Shaping a minibinder against a bacterial acetyltransferase domain

The target was an N-acetyltransferase domain-containing protein from Betaproteobacteria.

Target sequence: MALELVYEIKKATQDDCLSIAKIHVLSWQYAYCDLLPSDYLAQLSVEKREATWRNALNTGSSQVLVAQSGDGLLGFISFAPCRDEDAASDQAEIWSLYVSPAHWSAGVGLALYCAAKALIQEQGFKALSLWVLAGNQRALQFYTKAGFTPDLSKTFELAGVELQELRLVQGIA

Starting binder, 82 residues: SLEERAAELLEKAIRDGALDVFQANQALALLKFGLREGAEAVARDVAEDYPEFGFSEEEKEEFVERLLRVLERRGYREVRID

The two are predicted to dock like this:
């Protein structure tokens, strides 16, 4: 027997930004709980992230979709033209994809990704990229099955910890 | 030098939580899309939170460029799926 969660994918509005920020902070705390100091993760500000998301929507610097079930959000995805210095003008990037932990394993992440990819293709982009932590096997498996392959690795420091990220790329003509 | 002071300020601001790394990456996106005022506002707010660093108004304007170079070199990005 399959249980189906009823939700719809829609464009984010200003009214969604607080919920987006809460999911974003919680997801970072889950993603980095074994990698970054606990006091650093505890200090992450929902308020600062909410303001940043409001700015992103106001400026149109990124496109954001949400998965909404009733009056609650299950997750969100953001995308825009690729930020990387070596990107062609027809390359897009997924900037964020997060699902509320309460609704993991319900297929929400795949639905958000597929909806975003369709819009990215409709908008004329020919390639898609994203960055993911090297140790995030769940995300790596997902994007590998979706047709991404790694092409670049970088390290960065956050809160005194050195982290490695991989860029994954895919042609989407 | 200004670059050394900017790097020290960036490290302190991130460590203290005065600058969120997602906020910094949004500032870089604003610059790429020609919305410089928003990125400069972020850098100015950080400099104002740390007056002991003594940035002049001219130095605050250049801080955005230094912040973005440091962040680009470090590459703060992530994507996560459940």
């Amino acid at each position: 027997m399959a249980l189906e969660l009823v939700y719809e994918i829609k464009k984010a509005t200003q009214d969604d930004c607080l919920s987006i920020a809460k999911i974003h902070v919680l997801s970072w705390q889950y993603a980095y709980c074994d990698l970054l100091p606990s006091d650093y993760l505890a200090q992450l500000s929902v308020e600062k992230r909410e303001a940043t998301w409001r700015n992103a929507l106001n400026t149109g610097s990124s496109q954001v979709l949400v998965a909404q079930s009733g009056d609650g959000l299950l997750g969100f995805i953001s995308f825009a033209p690729c930020r990387d210095e070596d990107a062609a003008s027809d390359q897009a990037e997924i900037w964020s994809l997060y699902v509320s932990p309460a609704h993991w394993s319900a297929g929400v992440g795949l639905a958000l990704y597929c909806a975003a990819k369709a819009l990215i293709q409709e908008q004329g982009f020919k390639a898609l990229s994203l960055w993911v932590l090297a140790g995030n096997q769940r995300a790596l498996q997902f994007y590998t099955k979706a047709g991404f392959t790694p092409d670049l690795s970088k390290t960065f420091e956050l809160a005194g910890v050195e982290l490695q990220e991989l860029r994954l790329v895919q042609g989407i003509a | 030098s200004l670059e050394e002071r900017a790097a020290e300020l960036l490290e302190k601001a991130i460590r203290d939580g005065a600058l969120d790394v997602f906020q910094a990456n949004q500032a870089l996106a604003l610059l790429k899309f020609g919305l410089r005022e928003g990125a400069e506002a972020v850098a100015r707010d950080v400099a104002e939170d740390y007056p002991e660093f003594g940035f002049s108004e001219e130095e605050k304007e250049e801080f955005v460029e230094r912040l973005l170079r440091v962040l680009e070199r470090r590459g703060y990005r992530e994507v996560r799926i459940d």

The site spanned helices bearing the target's Trp28, Arg49 and Thr52, strands bearing Trp95, Trp131 and Phe156, and a charged loop around Arg83. The binder approached it mainly with its second helix and its C-terminal tail.

Every structure and outcome here was a computed view of the interface, not a laboratory measurement. Each trial altered the best design so far, the template. Changed residues always belonged to the binder, and the residues they touched belonged to the target.

Trial 1. Proline went in place of Gln26, and isoleucine in place of Phe55. Gln26, in the second helix, had rested on Thr52 and Ala56 and hydrogen-bonded to Ser61; Phe55 had no lasting contact. The predicted effect was a severe impairment. No reliable binding arrangement emerged, perhaps because proline both distorts helices and lacks glutamine's hydrogen-bonding side chain.

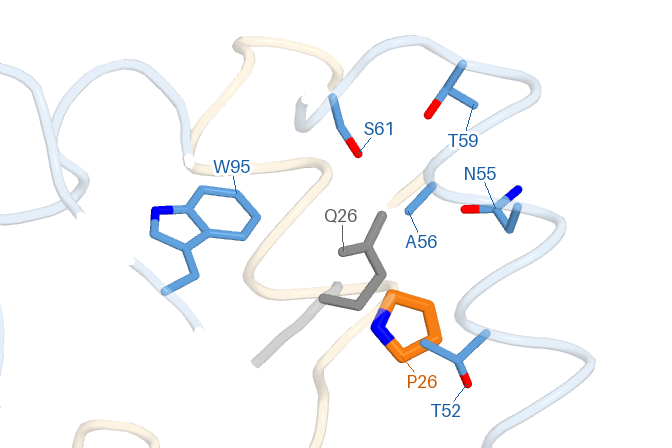
Proline in place of Gln26, overlaid on the template's pose near Thr52, Ala56 and Ser61, with old side chains gray, new ones orange and target residues blue. Each close-up shows one of several predicted models, with close polar atoms joined by dashes; the description keeps to bonds found in a majority of the models.

Trial 2. Serine went in place of Phe55, and tryptophan in place of Arg80, a tail residue that had only grazed Leu97, Tyr98 and Asn136. Predicted engagement intensified, and this became the template. Trp80 lay against Trp28, Tyr32 and Leu133, plausibly burying its ring among them. Ser55 made no steady contact, though it could have contributed indirectly.

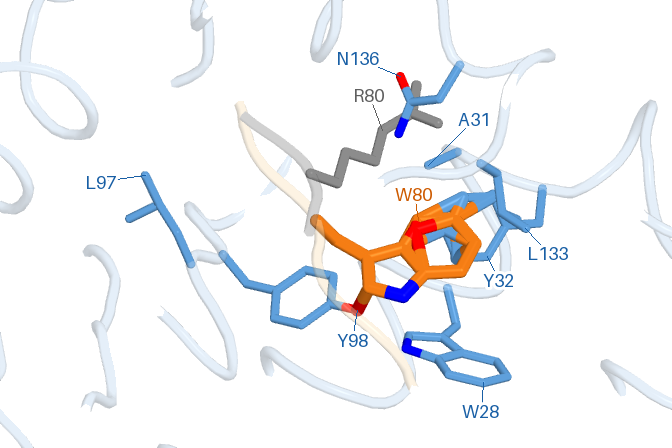
Tryptophan in place of Arg80, near Trp28, Tyr32 and Leu133.

Trial 3. Isoleucine went in place of Val42, which had no regular partner in the third helix, and arginine in place of Trp80, giving up that aromatic cluster. Together they made modelled binding stronger, and both were kept. Ile42 reached Asn55. Arg80 now formed salt bridges with Asp84 and Glu93 and leaned on Trp131, quite unlike its original contacts. The tail had apparently resettled where a positive charge was useful.

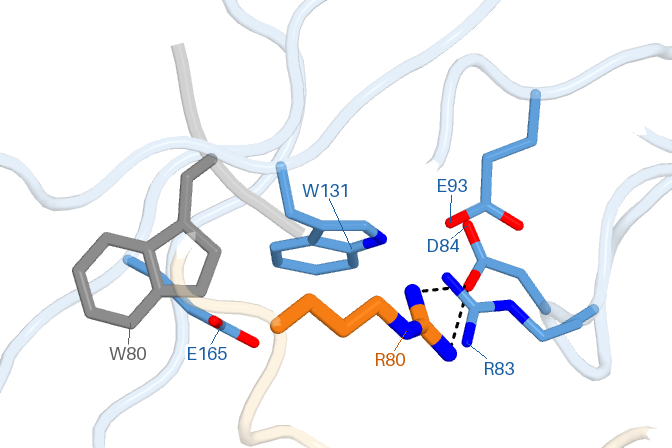
Arginine in place of Trp80, near Asp84, Glu93 and Trp131, with the old binder overlaid on the new pose.

Trial 4. Leucine went in place of Phe63, a fourth-helix residue without steady contacts, and proline in place of Val79, which had touched Phe156. Set against the template, the variant was predicted to bind about equally, and was not adopted. Pro79 still met Phe156, suggesting that either compact nonpolar residue served.

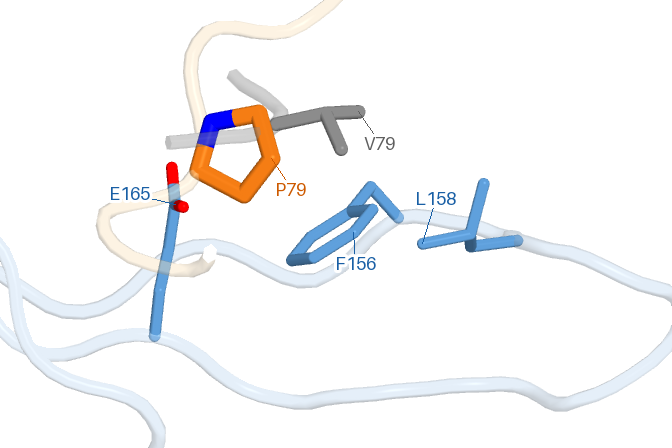
Proline in place of Val79, near Phe156 and Leu158.

Trial 5. Methionine went in place of Leu19, lysine in place of Tyr76, and proline in place of Val79. Only Val79 had held a steady contact, with Phe156. The predicted interaction was stronger than the template's, and all three carried forward. Lys76, in the fourth helix, paired with Glu85 and made a backbone hydrogen bond to Lys154, while the binder's Arg15 engaged Glu157 and Ala159. Met19 found no partner and Pro79 stayed on Phe156, so the new charge pairing was a plausible, unproven explanation.

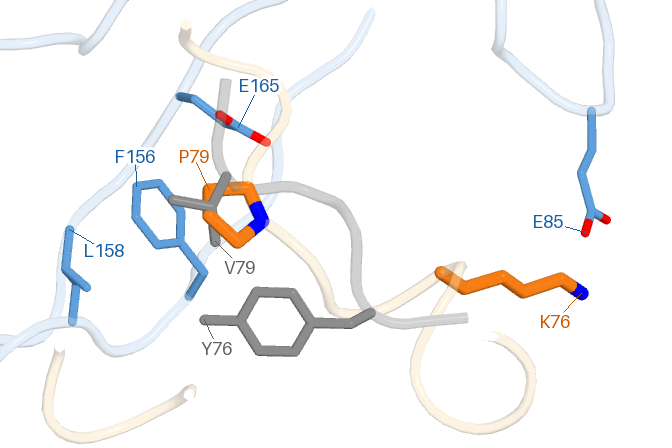
Proline in place of Val79 and lysine in place of Tyr76, near Phe156 and Glu85.

Trial 6. Proline went in place of Asp20, the loop residue paired with Arg49, and alanine in place of Arg80, which had held Asp84 and Trp131. The probable result was a major impairment. The variant had no dependable placement, possibly because two separate salt bridges disappeared at once.

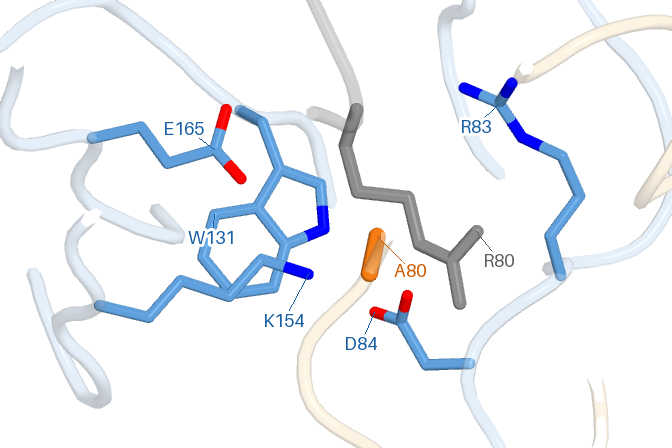
Alanine in place of Arg80, overlaid on the template's pose near Asp84 and Trp131.

Trial 7. Arginine went in place of Lys76, the partner of Glu85, and lysine in place of Pro79, the partner of Phe156. Engagement likely faded. Arg76 scarcely reached Glu85, and Lys79 turned to Asp84, Trp131 and Glu165. Its new salt bridge apparently could not repay the lost contacts.

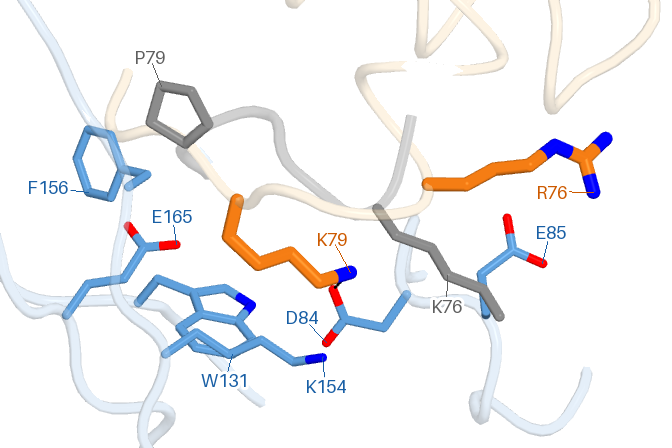
Lysine in place of Pro79 and arginine in place of Lys76, near Asp84, Glu85 and Phe156.

Trial 8. Isoleucine went in place of Asp20, and histidine in place of the terminal Asp82. These acids had paired with Arg49 and Arg83 respectively. The changes made predicted binding far weaker. No credible pose remained, perhaps because neither replacement could balance an arginine's charge.

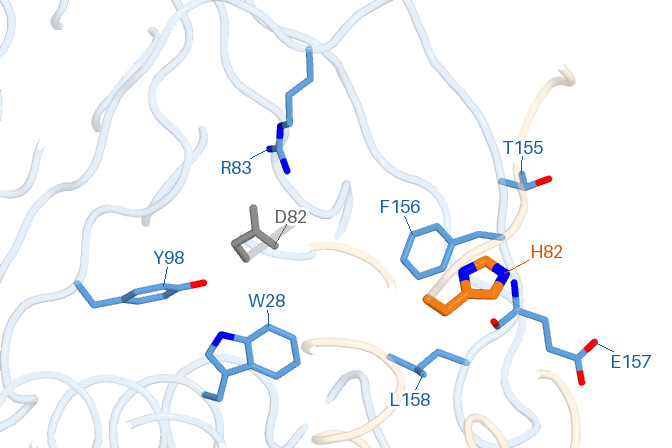
Histidine in place of Asp82, overlaid on the template's pose near Trp28 and Arg83.

Trial 9. Arginine went in place of Gly75, which had no steady partner, and phenylalanine in place of Glu78, which had made a backbone hydrogen bond to Lys154. The variant was an equivalent binder in the prediction, and the template stayed. Arg75 paired with Glu85, but Phe78 found nothing and the binder's Arg15 slipped off Glu157. Gains and losses may have cancelled.

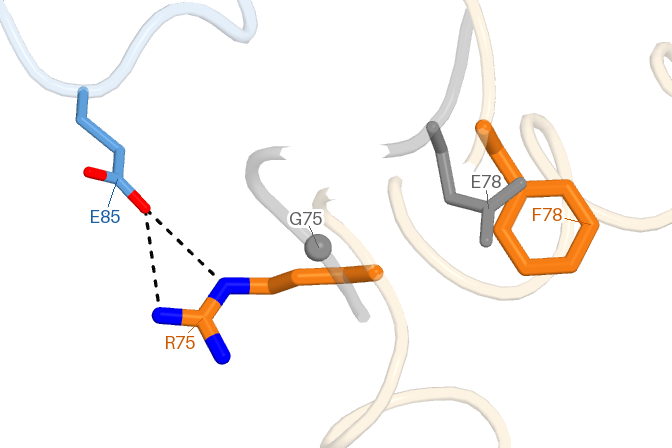
Phenylalanine in place of Glu78 and arginine in place of Gly75, with Glu85.

Trial 10. Asparagine went in place of Asp16, which had brushed Ala159, and leucine in place of Phe22, which had nestled among His24, Arg49, Thr52 and Trp53. The computed interaction was much weaker than the template's, with no trustworthy pose. Leucine, smaller and not aromatic, probably filled that pocket poorly.

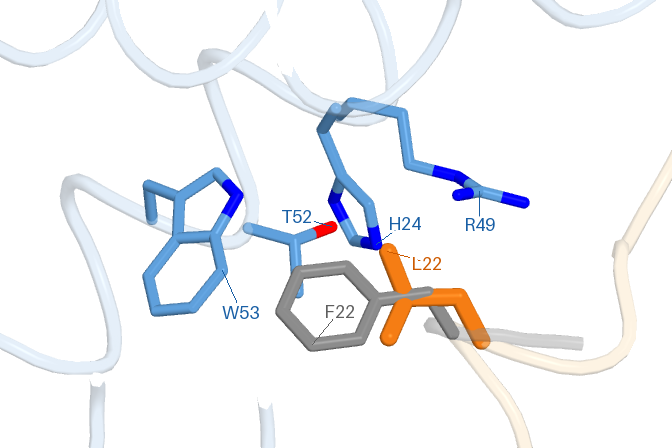
Leucine in place of Phe22, overlaid on the template's pose near His24, Arg49, Thr52 and Trp53.

Trial 11. Phenylalanine went in place of Arg15, the first-helix partner of Glu157 and Ala159, and methionine in place of Asp82, which had paired with Arg83 and made backbone hydrogen bonds to His24 and Trp28. The prediction was an impairment. Phe15 lost touch, while Met82 lay on Trp95. Nonpolar packing seemed a poor trade for two salt bridges.

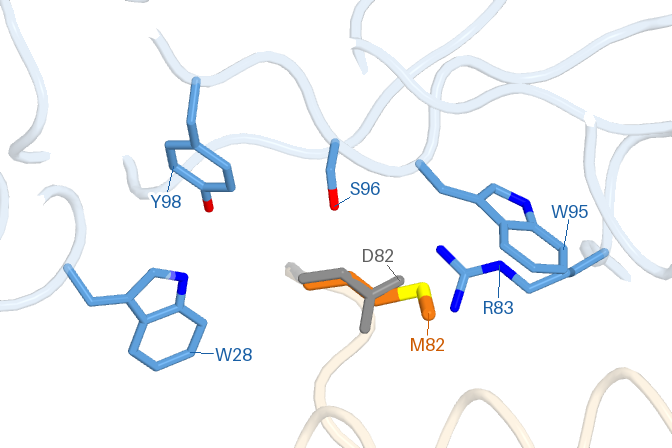
Methionine in place of Asp82, near Arg83 and Trp95.

Trial 12. Leucine went in place of the pocketed Phe22, phenylalanine in place of Leu35, a loop residue against Ser61, and glutamate in place of Asp82, Arg83's partner. Predicted engagement fell sharply, and no convincing arrangement was found. Leu22 was again a suspect, so the longer acid could not be judged separately.

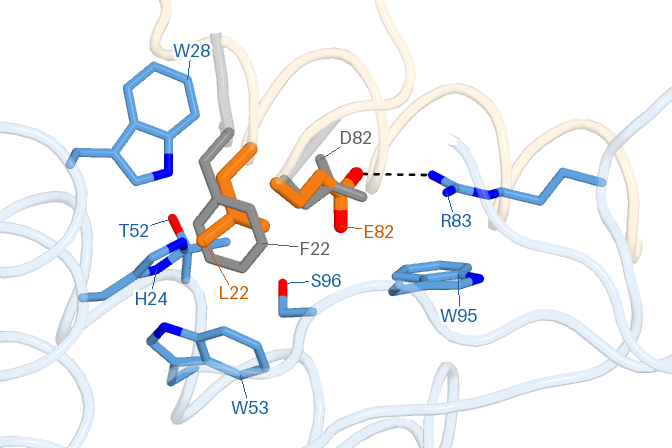
Glutamate in place of Asp82 and leucine in place of Phe22, near Arg83 and Trp53.

Trial 13. Glutamate went in place of Lys32, tyrosine in place of Phe33, and asparagine in place of Ile81. Lys32 had hydrogen-bonded to Arg83's backbone, Phe33 had covered Pro81 and Trp95, and Ile81 had met Trp28, Val132 and Leu133. These changes made expected binding much weaker, leaving the pose unresolved. Reversing a charge or adding polarity at either nonpolar patch could have been responsible.

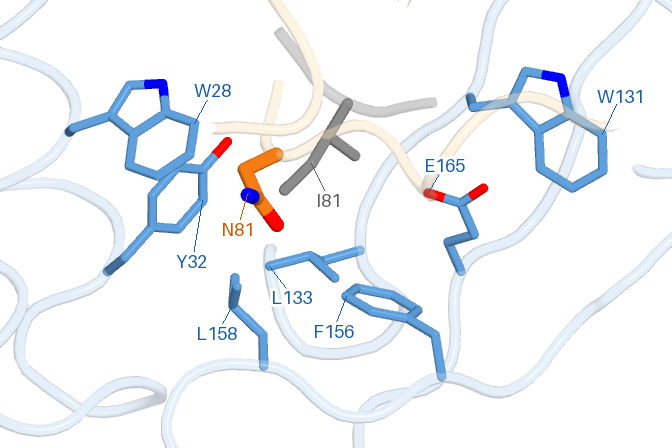
Asparagine in place of Ile81, near Trp28 and Leu133.

Trial 14. Glutamate went in place of Asp20, Arg49's partner, and serine in place of Gln26, which had touched Thr52 and Ala56 and hydrogen-bonded to Asn55 and Ser61. Against the template, this was a far weaker predicted binder. Glu20 preserved the salt bridge, but Ser26 only skimmed Thr52 and Trp95. Serine was probably too short, although the longer acid might also have shifted the binder.

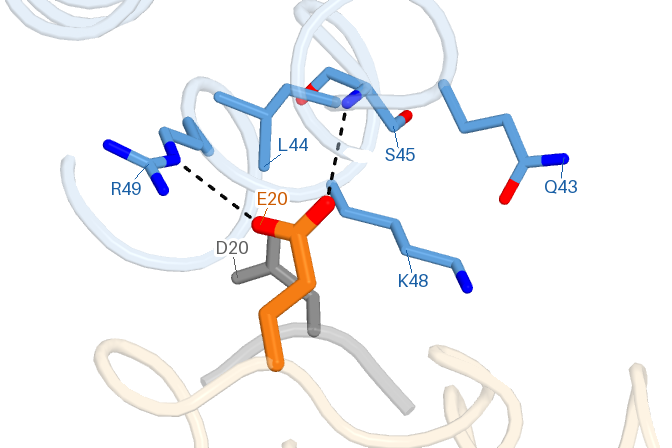
Glutamate in place of Asp20, near Leu44, Ser45 and Arg49.

Trial 15. Leucine went in place of Arg15, Glu157's partner, and phenylalanine in place of Leu30, which had rested on Thr59 and Ser61. The modelled interaction dropped far below the template's. Leu15 made no lasting contact. Phe30 additionally reached Asn55, but the binder's Gln26 and Ile42 both lost that residue, suggesting that the ring crowded its neighbours.

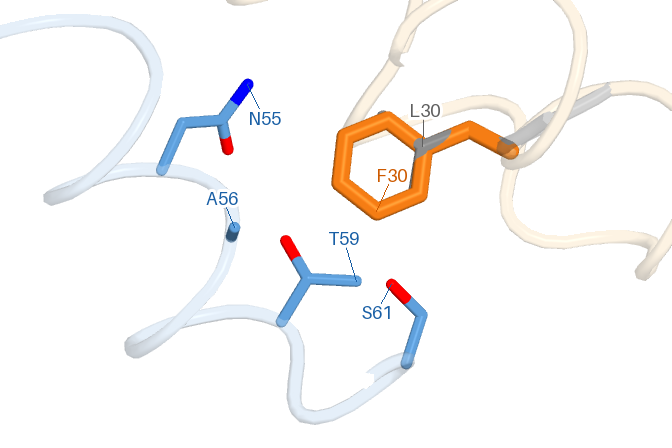
Phenylalanine in place of Leu30, near Asn55, Thr59 and Ser61.

Trial 16. Valine went in place of Asp16, which had barely reached Ala159, and threonine in place of Asp82, Arg83's partner. The probable effect was an impairment. Val16 had no steady partner, and Thr82 added hydrogen bonds to Trp95 and Ser96. These apparently did not offset losing the Arg83 salt bridge and the binder's Arg15 contacts.

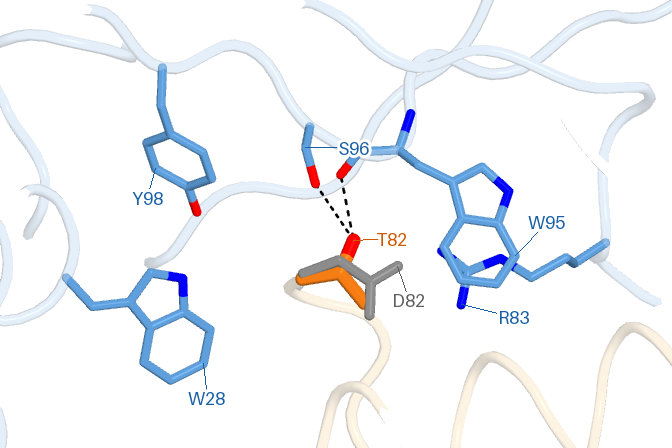
Threonine in place of Asp82, near Arg83, Trp95 and Ser96.

Trial 17. Asparagine went in place of Asp16, leucine in place of Phe22, and phenylalanine in place of Leu35, altering the contacts at Ala159, the Trp53 pocket and Ser61. Engagement likely faded drastically. As with every Leu22 variant, no reliable pose emerged, implicating that change without isolating it.

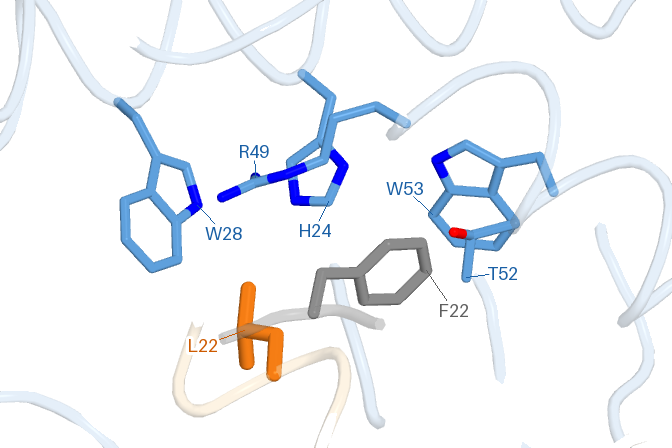
Leucine in place of Phe22, overlaid on the template's pose near His24 and Trp53.

Trial 18. Leucine went in place of Ala29, tucked against Arg83 and Trp95, and proline in place of Glu78, which had hydrogen-bonded to Lys154. The pair made computed binding far weaker. Leu29 also reached Ser61, Pro78 lost contact, and the binder's Val21 left Trp28. Extra bulk may have displaced the second helix, or proline may have redirected the tail.

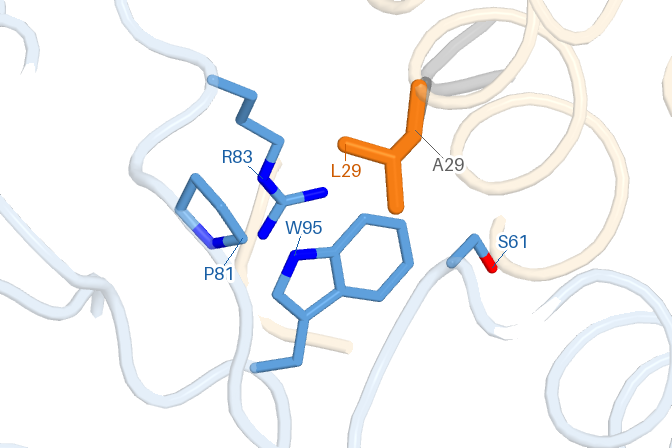
Leucine in place of Ala29, near Ser61, Arg83 and Trp95.

The best design came from trial 5, and was predicted to bind far better than the start, with a confidently modelled interface. It carried Met19, Ile42, Ser55, Lys76 and Pro79.

Final sequence: SLEERAAELLEKAIRDGAMDVFQANQALALLKFGLREGAEAIARDVAEDYPEFGSSEEEKEEFVERLLRVLERRGKREPRID

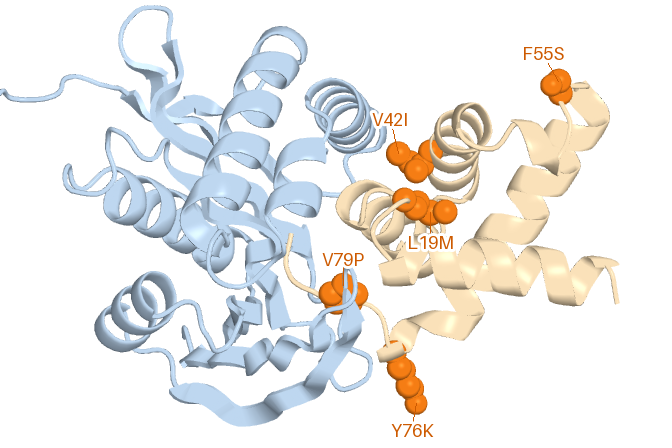
The final complex, with the target pale blue, the binder pale orange and side chains differing from the start as orange spheres.

What did this target want? Since changes always came in groups, individual preferences remained inferences. In the binder's second helix, the predictions favored aromatic Phe22 in the Trp53 pocket, Gln26 reaching Asn55 and Ser61, small Ala29, moderately sized Leu30, and Phe33 over Trp95. In the tail, they favored a compact nonpolar residue at 79 against Phe156 and hydrophobic Ile81 against Trp28 and Leu133.

They also favored complementary charges: the binder's Asp20 and Asp82 facing the target's Arg49 and Arg83, and its Lys76, Arg80 and, less certainly, Arg15 facing Glu85, Asp84 and Glu157. They argued against shrinking positions 22 or 26, enlarging 29 or 30, putting proline in the second helix, or surrendering either acid's salt bridge for extra neutral contacts.